Student: The site on this target, a phage gp6-like head-tail connector protein from Lactobacillales, mixes charged, polar and greasy side chains, mostly on helices. How can a nanobody cover the greasy ones without stranding the polar ones?

The target is: MVPITAEITKEYKELYVKESGLGVESDEVFKNNLTNAYQYVIEHSDDFDITKDRTGKMLVFDRARYVRANASELFYQNFLPDLNSFGFKLAMERDTSAS

The starting nanobody is: QVQLQESGGGLVQPGGSLRLSCAASGLTFTPNVMSWYRQAPGKERELVATTLSISPSAQYADSVKGRFTISRDNAKNTVSLQMNSLKPEDTAVYYCNLVFITPRYTEYYWGQGTQVTVSS

Here is the predicted structure of the unmutated complex.
């Protein structure tokens, strides 16, 4: 699992944080929230490099925005098929790379 | 258009109780989260209690656990906050918050706030 970068944190904030109306948290808070979301996605799919896999990055952003909205229970219900498809995609990429 | 109407704030002595209410209008039956936040002078807005439209569970800030209870009436789209054993540090403006969240978007709505003052 690679570290959450400042660039990824900035992208997440631009996409999902501006409209929340909440006060400004530090970038360290957002990096920690994204790190926790990254671990969640890995645990429910497979390991991946968030700086290289756009599908995985967007799933991490979706997890983070659901947690921030106090809706973590809905994330699992809404994204289970996507998590399963992503895990399958990652497994296929490993098999191809091993060849 | 979504509108949130808060009520129930006021002045109360330490150890006292208040019940806040928030009525939401303009809703559809989309899964949503209703929460109470508070903001004391000079501090950032903090989450107090939260509940989800499709789950019986509620979550609370550690500082209010055992003293505050959030309840929700889905038929009326109303959330209430029962605040017992109030302390001076609970003094703040309390905000009702509504979030619609789907795989495609998140939308936040805020009430105007209601003042709670806990003072002798």
């Amino acid at each position: 699992m690679v570290p959450i970068t400042a660039e990824i944190t900035k992208e997440y904030k631009e996409l999902y944080v501006k409209e929340s109306g909440l006060g400004v948290e530090s970038d360290e808070v957002f990096k920690n929230n994204l790190t926790n979301a990254y671990q969640y996605v890995i645990e429910h799919s497979d390991d991946f490099d968030i700086t290289k896999d756009r599908t995985g990055k967007m799933l991490v952003f979706d997890r983070a925005r659901y947690v921030r909205a106090n809706a973590s229970e809905l994330f699992y219900q809404n994204f289970l098929p996507d998590l399963n498809s992503f895990g399958f995609k990652l497994a296929m990429e490993r098999d191809t790379s091993a060849s | 258009q979504v509108q949130l109407q808060e009520s129930g704030g006021g002045l109360v002595q330490p150890g006292g109780s208040l019940r806040l209410s928030c009525a939401a209008s303009g809703l559809t039956f989309t899964p949503n989260v209703m929460s109470w936040y508070r903001q004391a002078p000079g501090k950032e807005r903090e989450l107090v209690a939260t509940t989800l439209s499709i789950s019986p569970s509620a979550q609370y800030a550690d500082s209010v656990k055992g003293r505050f209870t959030i309840s929700r009436d889905n038929a009326k789209n109303t959330v209430s906050l029962q605040m017992n054993s109030l302390k001076p540090e609970d003094t703040a403006v309390y905000y009702c918050n509504l979030v619609f969240i789907t795989p495609r978007y998140t939308e936040y709505y805020w009430g105007q706030g209601t003042q709670v003052t806990v003072s002798s």

Tutor: The structures and outcomes here are all computed, with no assay behind them. Numbering runs sequentially along each chain, not by an antibody scheme. Each step mutates the working design, the best nanobody so far.

Student: Does T102→M, in CDR3, weaken or strengthen the predicted grip?

Tutor: It weakens it greatly. The binder's T102 hydrogen-bonds through its backbone to target R65 and Y66, but with methionine no reliable complex emerges. Methionine has the same backbone, so the short, branched threonine may help shape the loop.

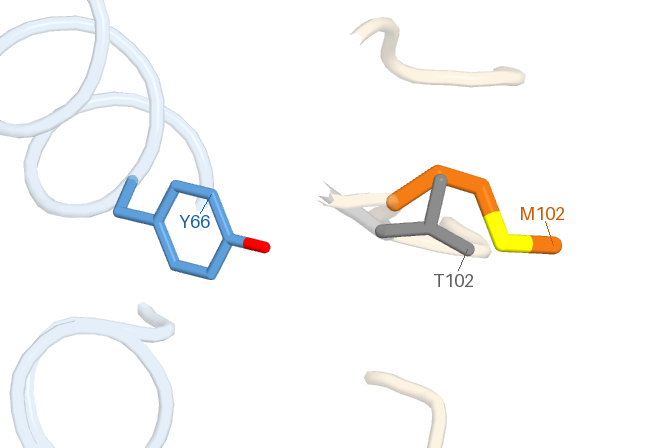
T102→M beside target Y66, with the old side chain gray, the new one orange and target residues blue. Dashes in these pictures mark polar contacts in a single prediction; the text follows the consensus of the predictions, so the two can differ.

Student: How would you categorise L52→Y + T102→Q for predicted affinity?

Tutor: Strongly affinity-reducing. L52, in CDR2, normally rests against target E73 and L74, but this pair yields no trustworthy pose. Either mutation could be responsible.

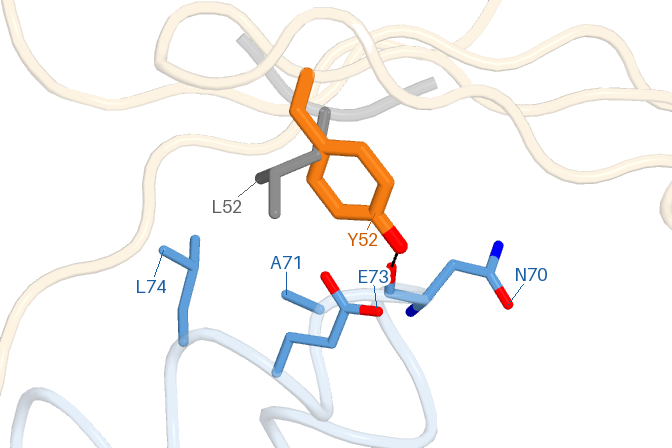
L52→Y near target N70, A71, E73 and L74.

Student: Is T106→A, in CDR3, tolerated?

Tutor: No, predicted affinity is lost. Threonine's hydrogen bond to target R65 disappears, and alanine touches target E19 instead. Binder I101 also leaves target A71. A lone methyl seems too little to replace the hold on the arginine.

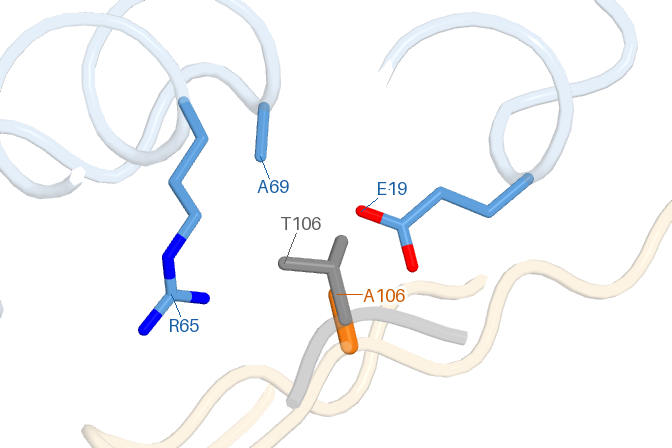
T106→A with target E19, R65 and A69.

Student: Tell me if S35→A + Y108→N compromises binding.

Tutor: Yes, modelled binding suffers. Position 35, in CDR1, only grazes target N70 either way. In CDR3, Y108 lies against target S20 and A69, whereas asparagine meets E19. Binder R45 gains a salt bridge to target E25, but packing elsewhere on target L22, A71 and F79 goes. I suspect the missing ring, though two things change.

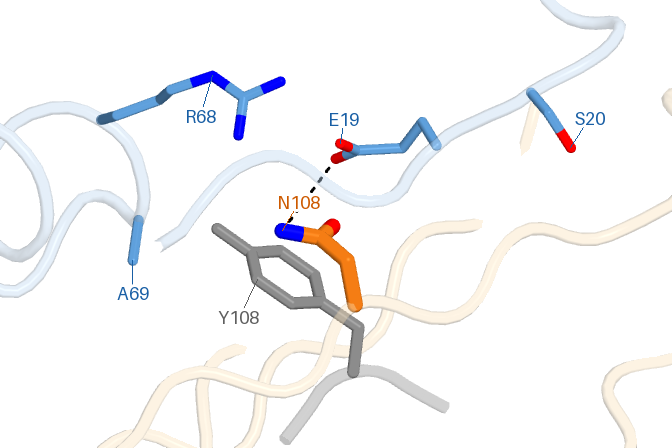
Y108→N among target E19, S20, R68 and A69.

Student: Is the I101→E variant tighter or looser than the working design?

Tutor: Far looser, by prediction. This CDR3 isoleucine packs against target Y66 and A71, and glutamate leaves no convincing complex. Burying a charge against a ring and a methyl group is probably too costly.

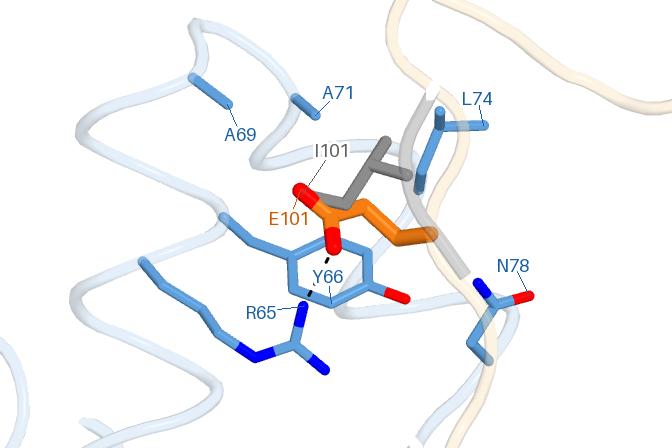
I101→E with target Y66, A69, A71 and L74.

Student: Would I regret ordering V33→A?

Tutor: Probably, as predicted binding gets worse. This CDR1 valine covers target N70 and A71, while alanine merely brushes A69. Neighbours find new contacts, but binder I101 loses target A71 and binder P103 loses target N78. Valine's two methyls appear to fill useful space.

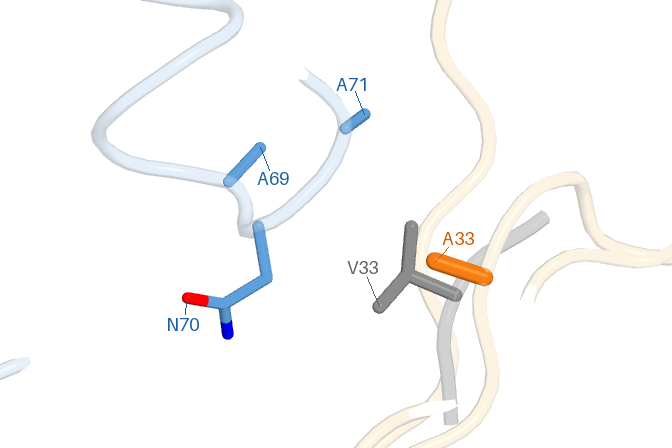
V33→A facing target A69, N70 and A71.

Student: What does Y105→F, in CDR3, do to the grip?

Tutor: The computed grip is essentially unchanged. Both residues bond to target R65 through the backbone, so the hydroxyl looks dispensable. We keep tyrosine, and the starting nanobody remains the working design.

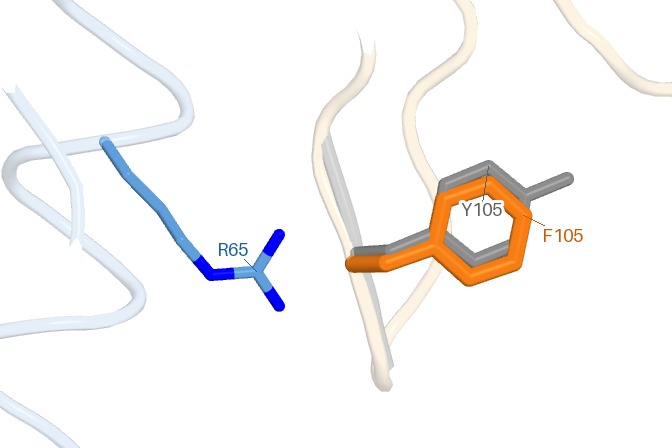
Y105→F beside target R65.

Student: Which category fits R104→Q + T106→I?

Tutor: Affinity-enhancing in the prediction, and both mutations enter the working design. R104 only skims target R65, and glutamine has no lasting contact. Isoleucine trades threonine's hydrogen bond for packing on target R65 and Y66. Binder T102 and P103 lose their backbone bonds to R65, while binder Y108 gains one to target A69's backbone.

Arginine's stem offers a greasy surface that could suit isoleucine, and removing a positive charge near it could also help. The two effects can't be separated here.

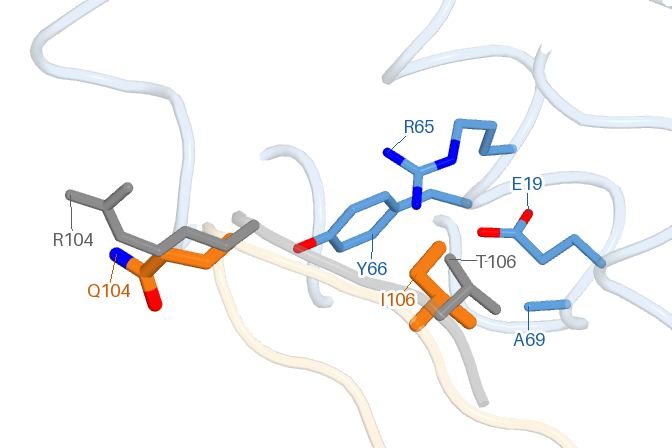
R104→Q + T106→I with target E19, R65, Y66 and A69.

Student: Is Y108→L tolerated without loss of affinity?

Tutor: No, the predicted loss is large. Tyrosine now spans target E19, S20 and A69, with that hydrogen bond to A69, and leucine gives no dependable pose. Being hydrophobic is apparently not enough here.

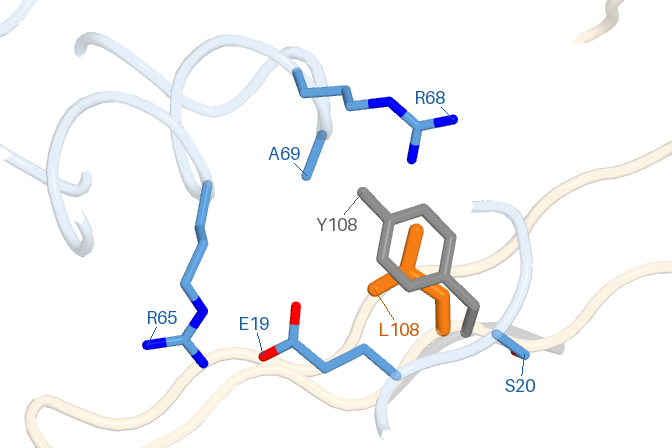
Y108→L among target E19, S20, R68 and A69.

Student: Does L52→Y + Y108→R compromise binding?

Tutor: Yes, severely, according to the model. The pair replaces leucine on target L74 and tyrosine on target E19, S20 and A69, and no credible complex forms. Arginine might pair with E19, but it would also sit near target R68. We can't apportion the blame.

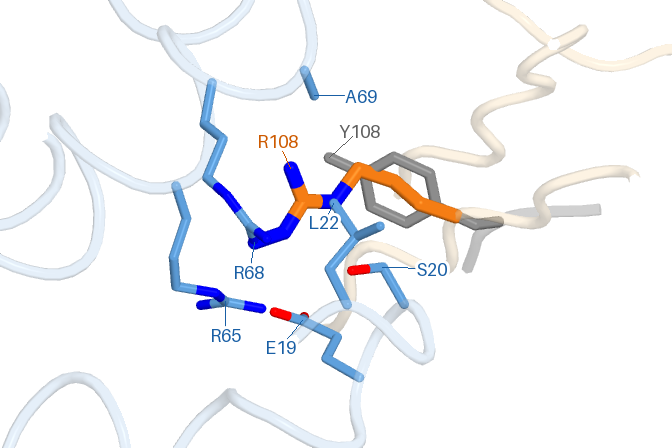
Y108→R near target E19, S20, R68 and A69.

Student: Does Y108→W make a tighter or a looser binder?

Tutor: Tighter, in the prediction, so it joins the working design. Tryptophan keeps target E19, S20 and A69 and extends to L22 and R68, although the hydrogen bond to A69 goes. Wider coverage by a flat ring seems to outweigh that bond.

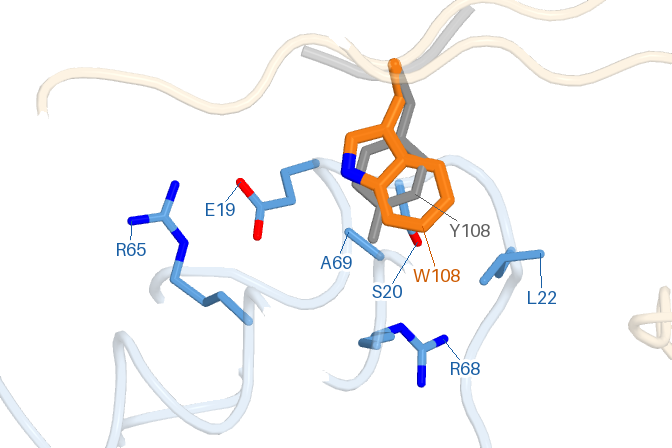
Y108→W with target E19, S20, L22, R68 and A69.

Student: Would L52→V be a regrettable order?

Tutor: Not really, since expected binding is about the same. Leucine touches target E73 and L74, and valine only L74, which suggests that E73 matters little to this position. Leucine stays.

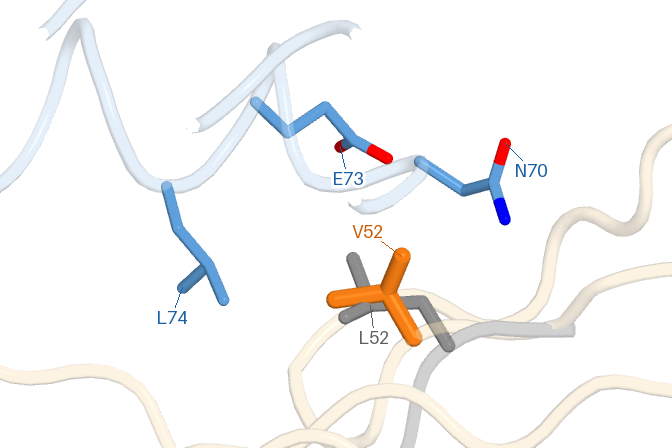
L52→V beside target N70, E73 and L74.

Student: Does W108→S strengthen or weaken the grip?

Tutor: It sharply weakens the modelled grip. Serine touches target S20 and bonds to its backbone, but gives up E19, L22, R68 and A69. Binder L47 also loses target N70. One hydrogen bond seems a poor exchange for so much surface.

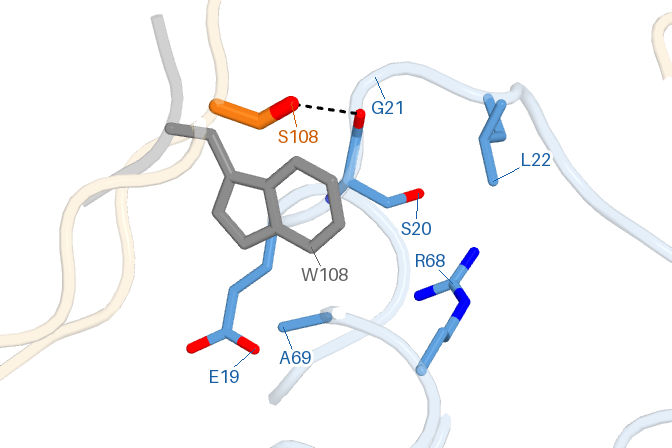
W108→S among target E19, S20, L22, R68 and A69.

Student: How do you classify L52→F?

Tutor: As affinity-reducing, by prediction. Phenylalanine leaves target E73 and L74 and hardly reaches N70, while binder I54 loses L74 too. Since leucine and valine both serve, the ring probably fits poorly and unsettles CDR2.

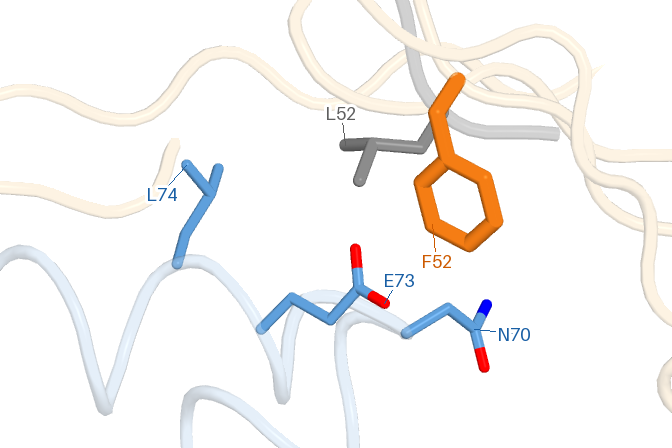
L52→F near target N70, E73 and L74.

Student: Can the binder tolerate W108→N?

Tutor: No, computed affinity falls steeply. Tryptophan's spread across target E19, S20, L22, R68 and A69 gives way to no reliable pose at all. A small amide presumably can't cover that patch.

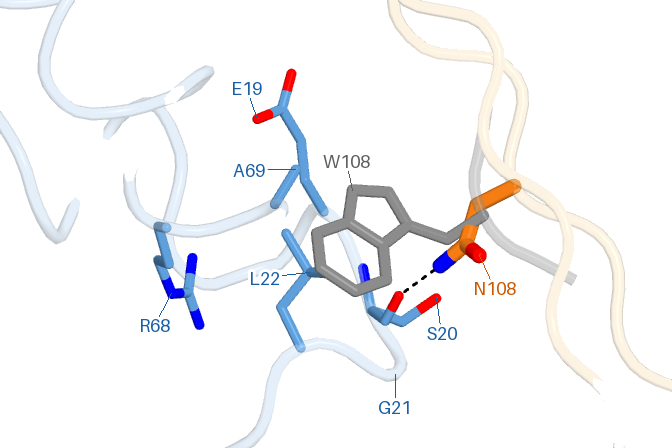
W108→N with target E19, S20, L22, R68 and A69.

Student: Tell me whether P103→F, in CDR3, compromises binding.

Tutor: It doesn't; it strengthens predicted binding and is carried forward. Phenylalanine keeps proline's packing on target N78 and adds a backbone hydrogen bond to target Y66, as binder T102 loses its own. Binder Q104's backbone now bonds to target R65, and binder N32 reaches target L74, though I101 loses A71 and L74. Proline lacks a backbone NH and restricts the chain, so the gain may owe as much to a resettled loop as to the ring.

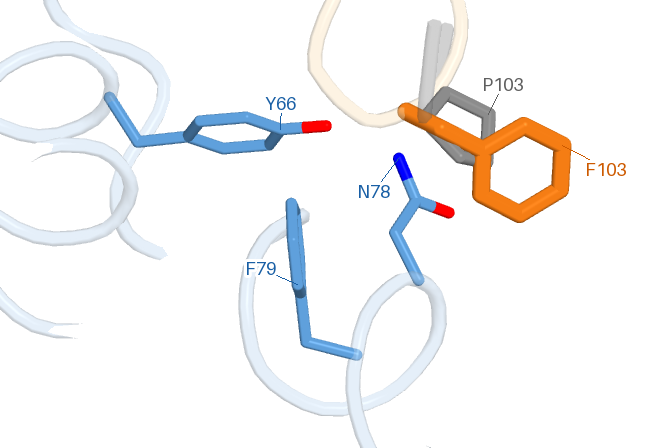
P103→F beside target Y66, N78 and F79.

Student: Against the working design, is V33→N + Q104→Y tighter or looser?

Tutor: Much looser, as modelled. Asparagine swaps valine's packing on target N70 and A71 for a bond to A69's backbone. Tyrosine keeps the backbone bond to target R65 and adds packing on F79. Meanwhile, binder N32 and L52 both come off target L74. Losing valine would fit the alanine result, but neither mutation is tested alone.

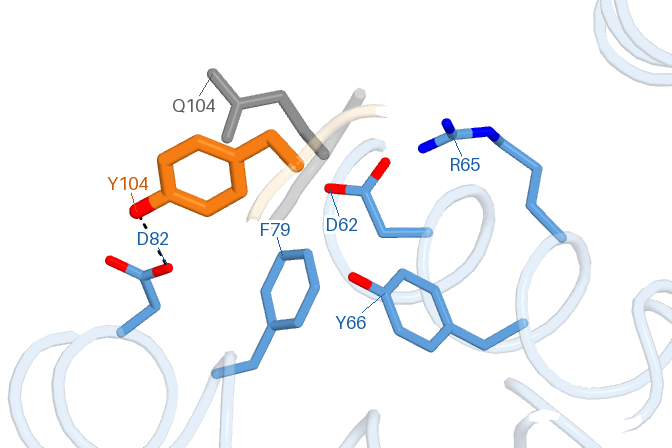
Q104→Y with target D62, R65, Y66 and F79.

Student: Is F103→N + I106→Y something I'd regret ordering?

Tutor: Probably, because predicted binding is far worse. Asparagine trades packing on target N78 for a bond to its backbone, touches F79, and makes backbone bonds to R65 and Y66. Tyrosine packs on target Y16 and R65 and bonds to R65's backbone, but drops isoleucine's contacts with E19 and Y66. Binder Q104 loses its bond to R65. The added hydrogen bonds may not repay the disturbed packing, though the contacts don't single out either mutation.

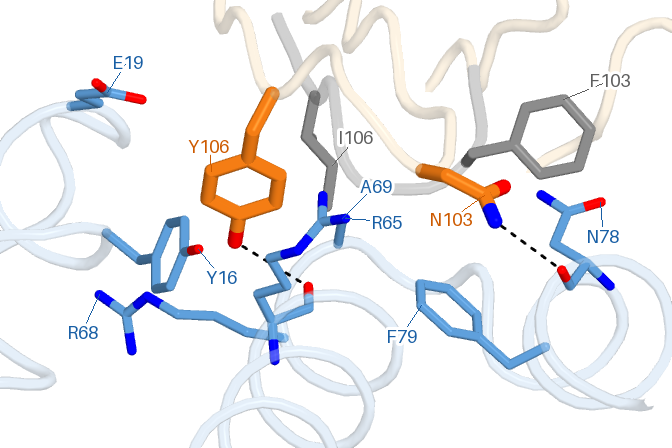
F103→N + I106→Y among target Y16, E19, R65, N78 and F79.

Student: Which design comes out best overall?

Tutor: The one carrying P103→F + R104→Q + T106→I + Y108→W, all in CDR3. It is predicted to bind far better than the start, with a confidently modelled interface.

Its sequence is: QVQLQESGGGLVQPGGSLRLSCAASGLTFTPNVMSWYRQAPGKERELVATTLSISPSAQYADSVKGRFTISRDNAKNTVSLQMNSLKPEDTAVYYCNLVFITFQYIEWYWGQGTQVTVSS

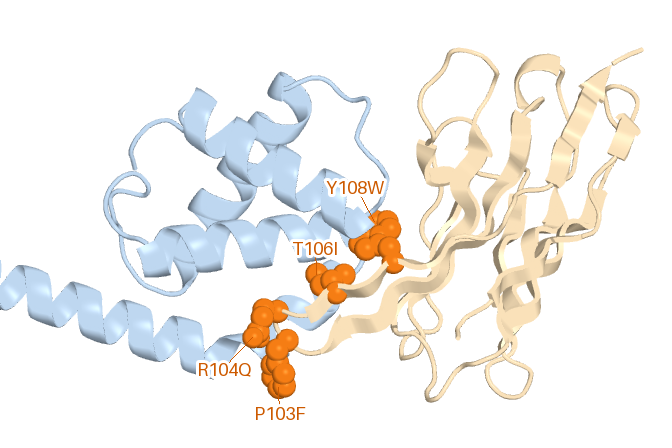
The whole final complex, with the target pale blue, the binder pale orange and side chains that differ from the start as orange spheres.

Student: So what does this target want from a binder?

Tutor: The predictions favor broad packing, supported by backbone hydrogen bonds. Binder position 108 needs a large aromatic, preferably tryptophan, over target E19, S20, L22, R68 and A69. Isoleucines at 101 and 106 lie against target Y66, with 106 also covering R65 and E19, though its benefit is seen only alongside Q104. Phenylalanine at 103 meets target N78, and the backbones of 103 and 104 bond to Y66 and R65. Threonine is best left at 102, while 105 accepts either tyrosine or phenylalanine.

Outside CDR3, they favor valine at 33 on target N70 and A71, and leucine or valine at 52 on target L74. The binder's framework residues Y37, R45, L47 and W110 complete the modelled interface around target S20, L22 and N70.

Avoid small or nonaromatic residues at 108, a negative charge at 101, methionine at 102, a ring at 52, and alanine at 33 or 106. In these predictions, an extra hydrogen bond is seldom worth the packing given up for it.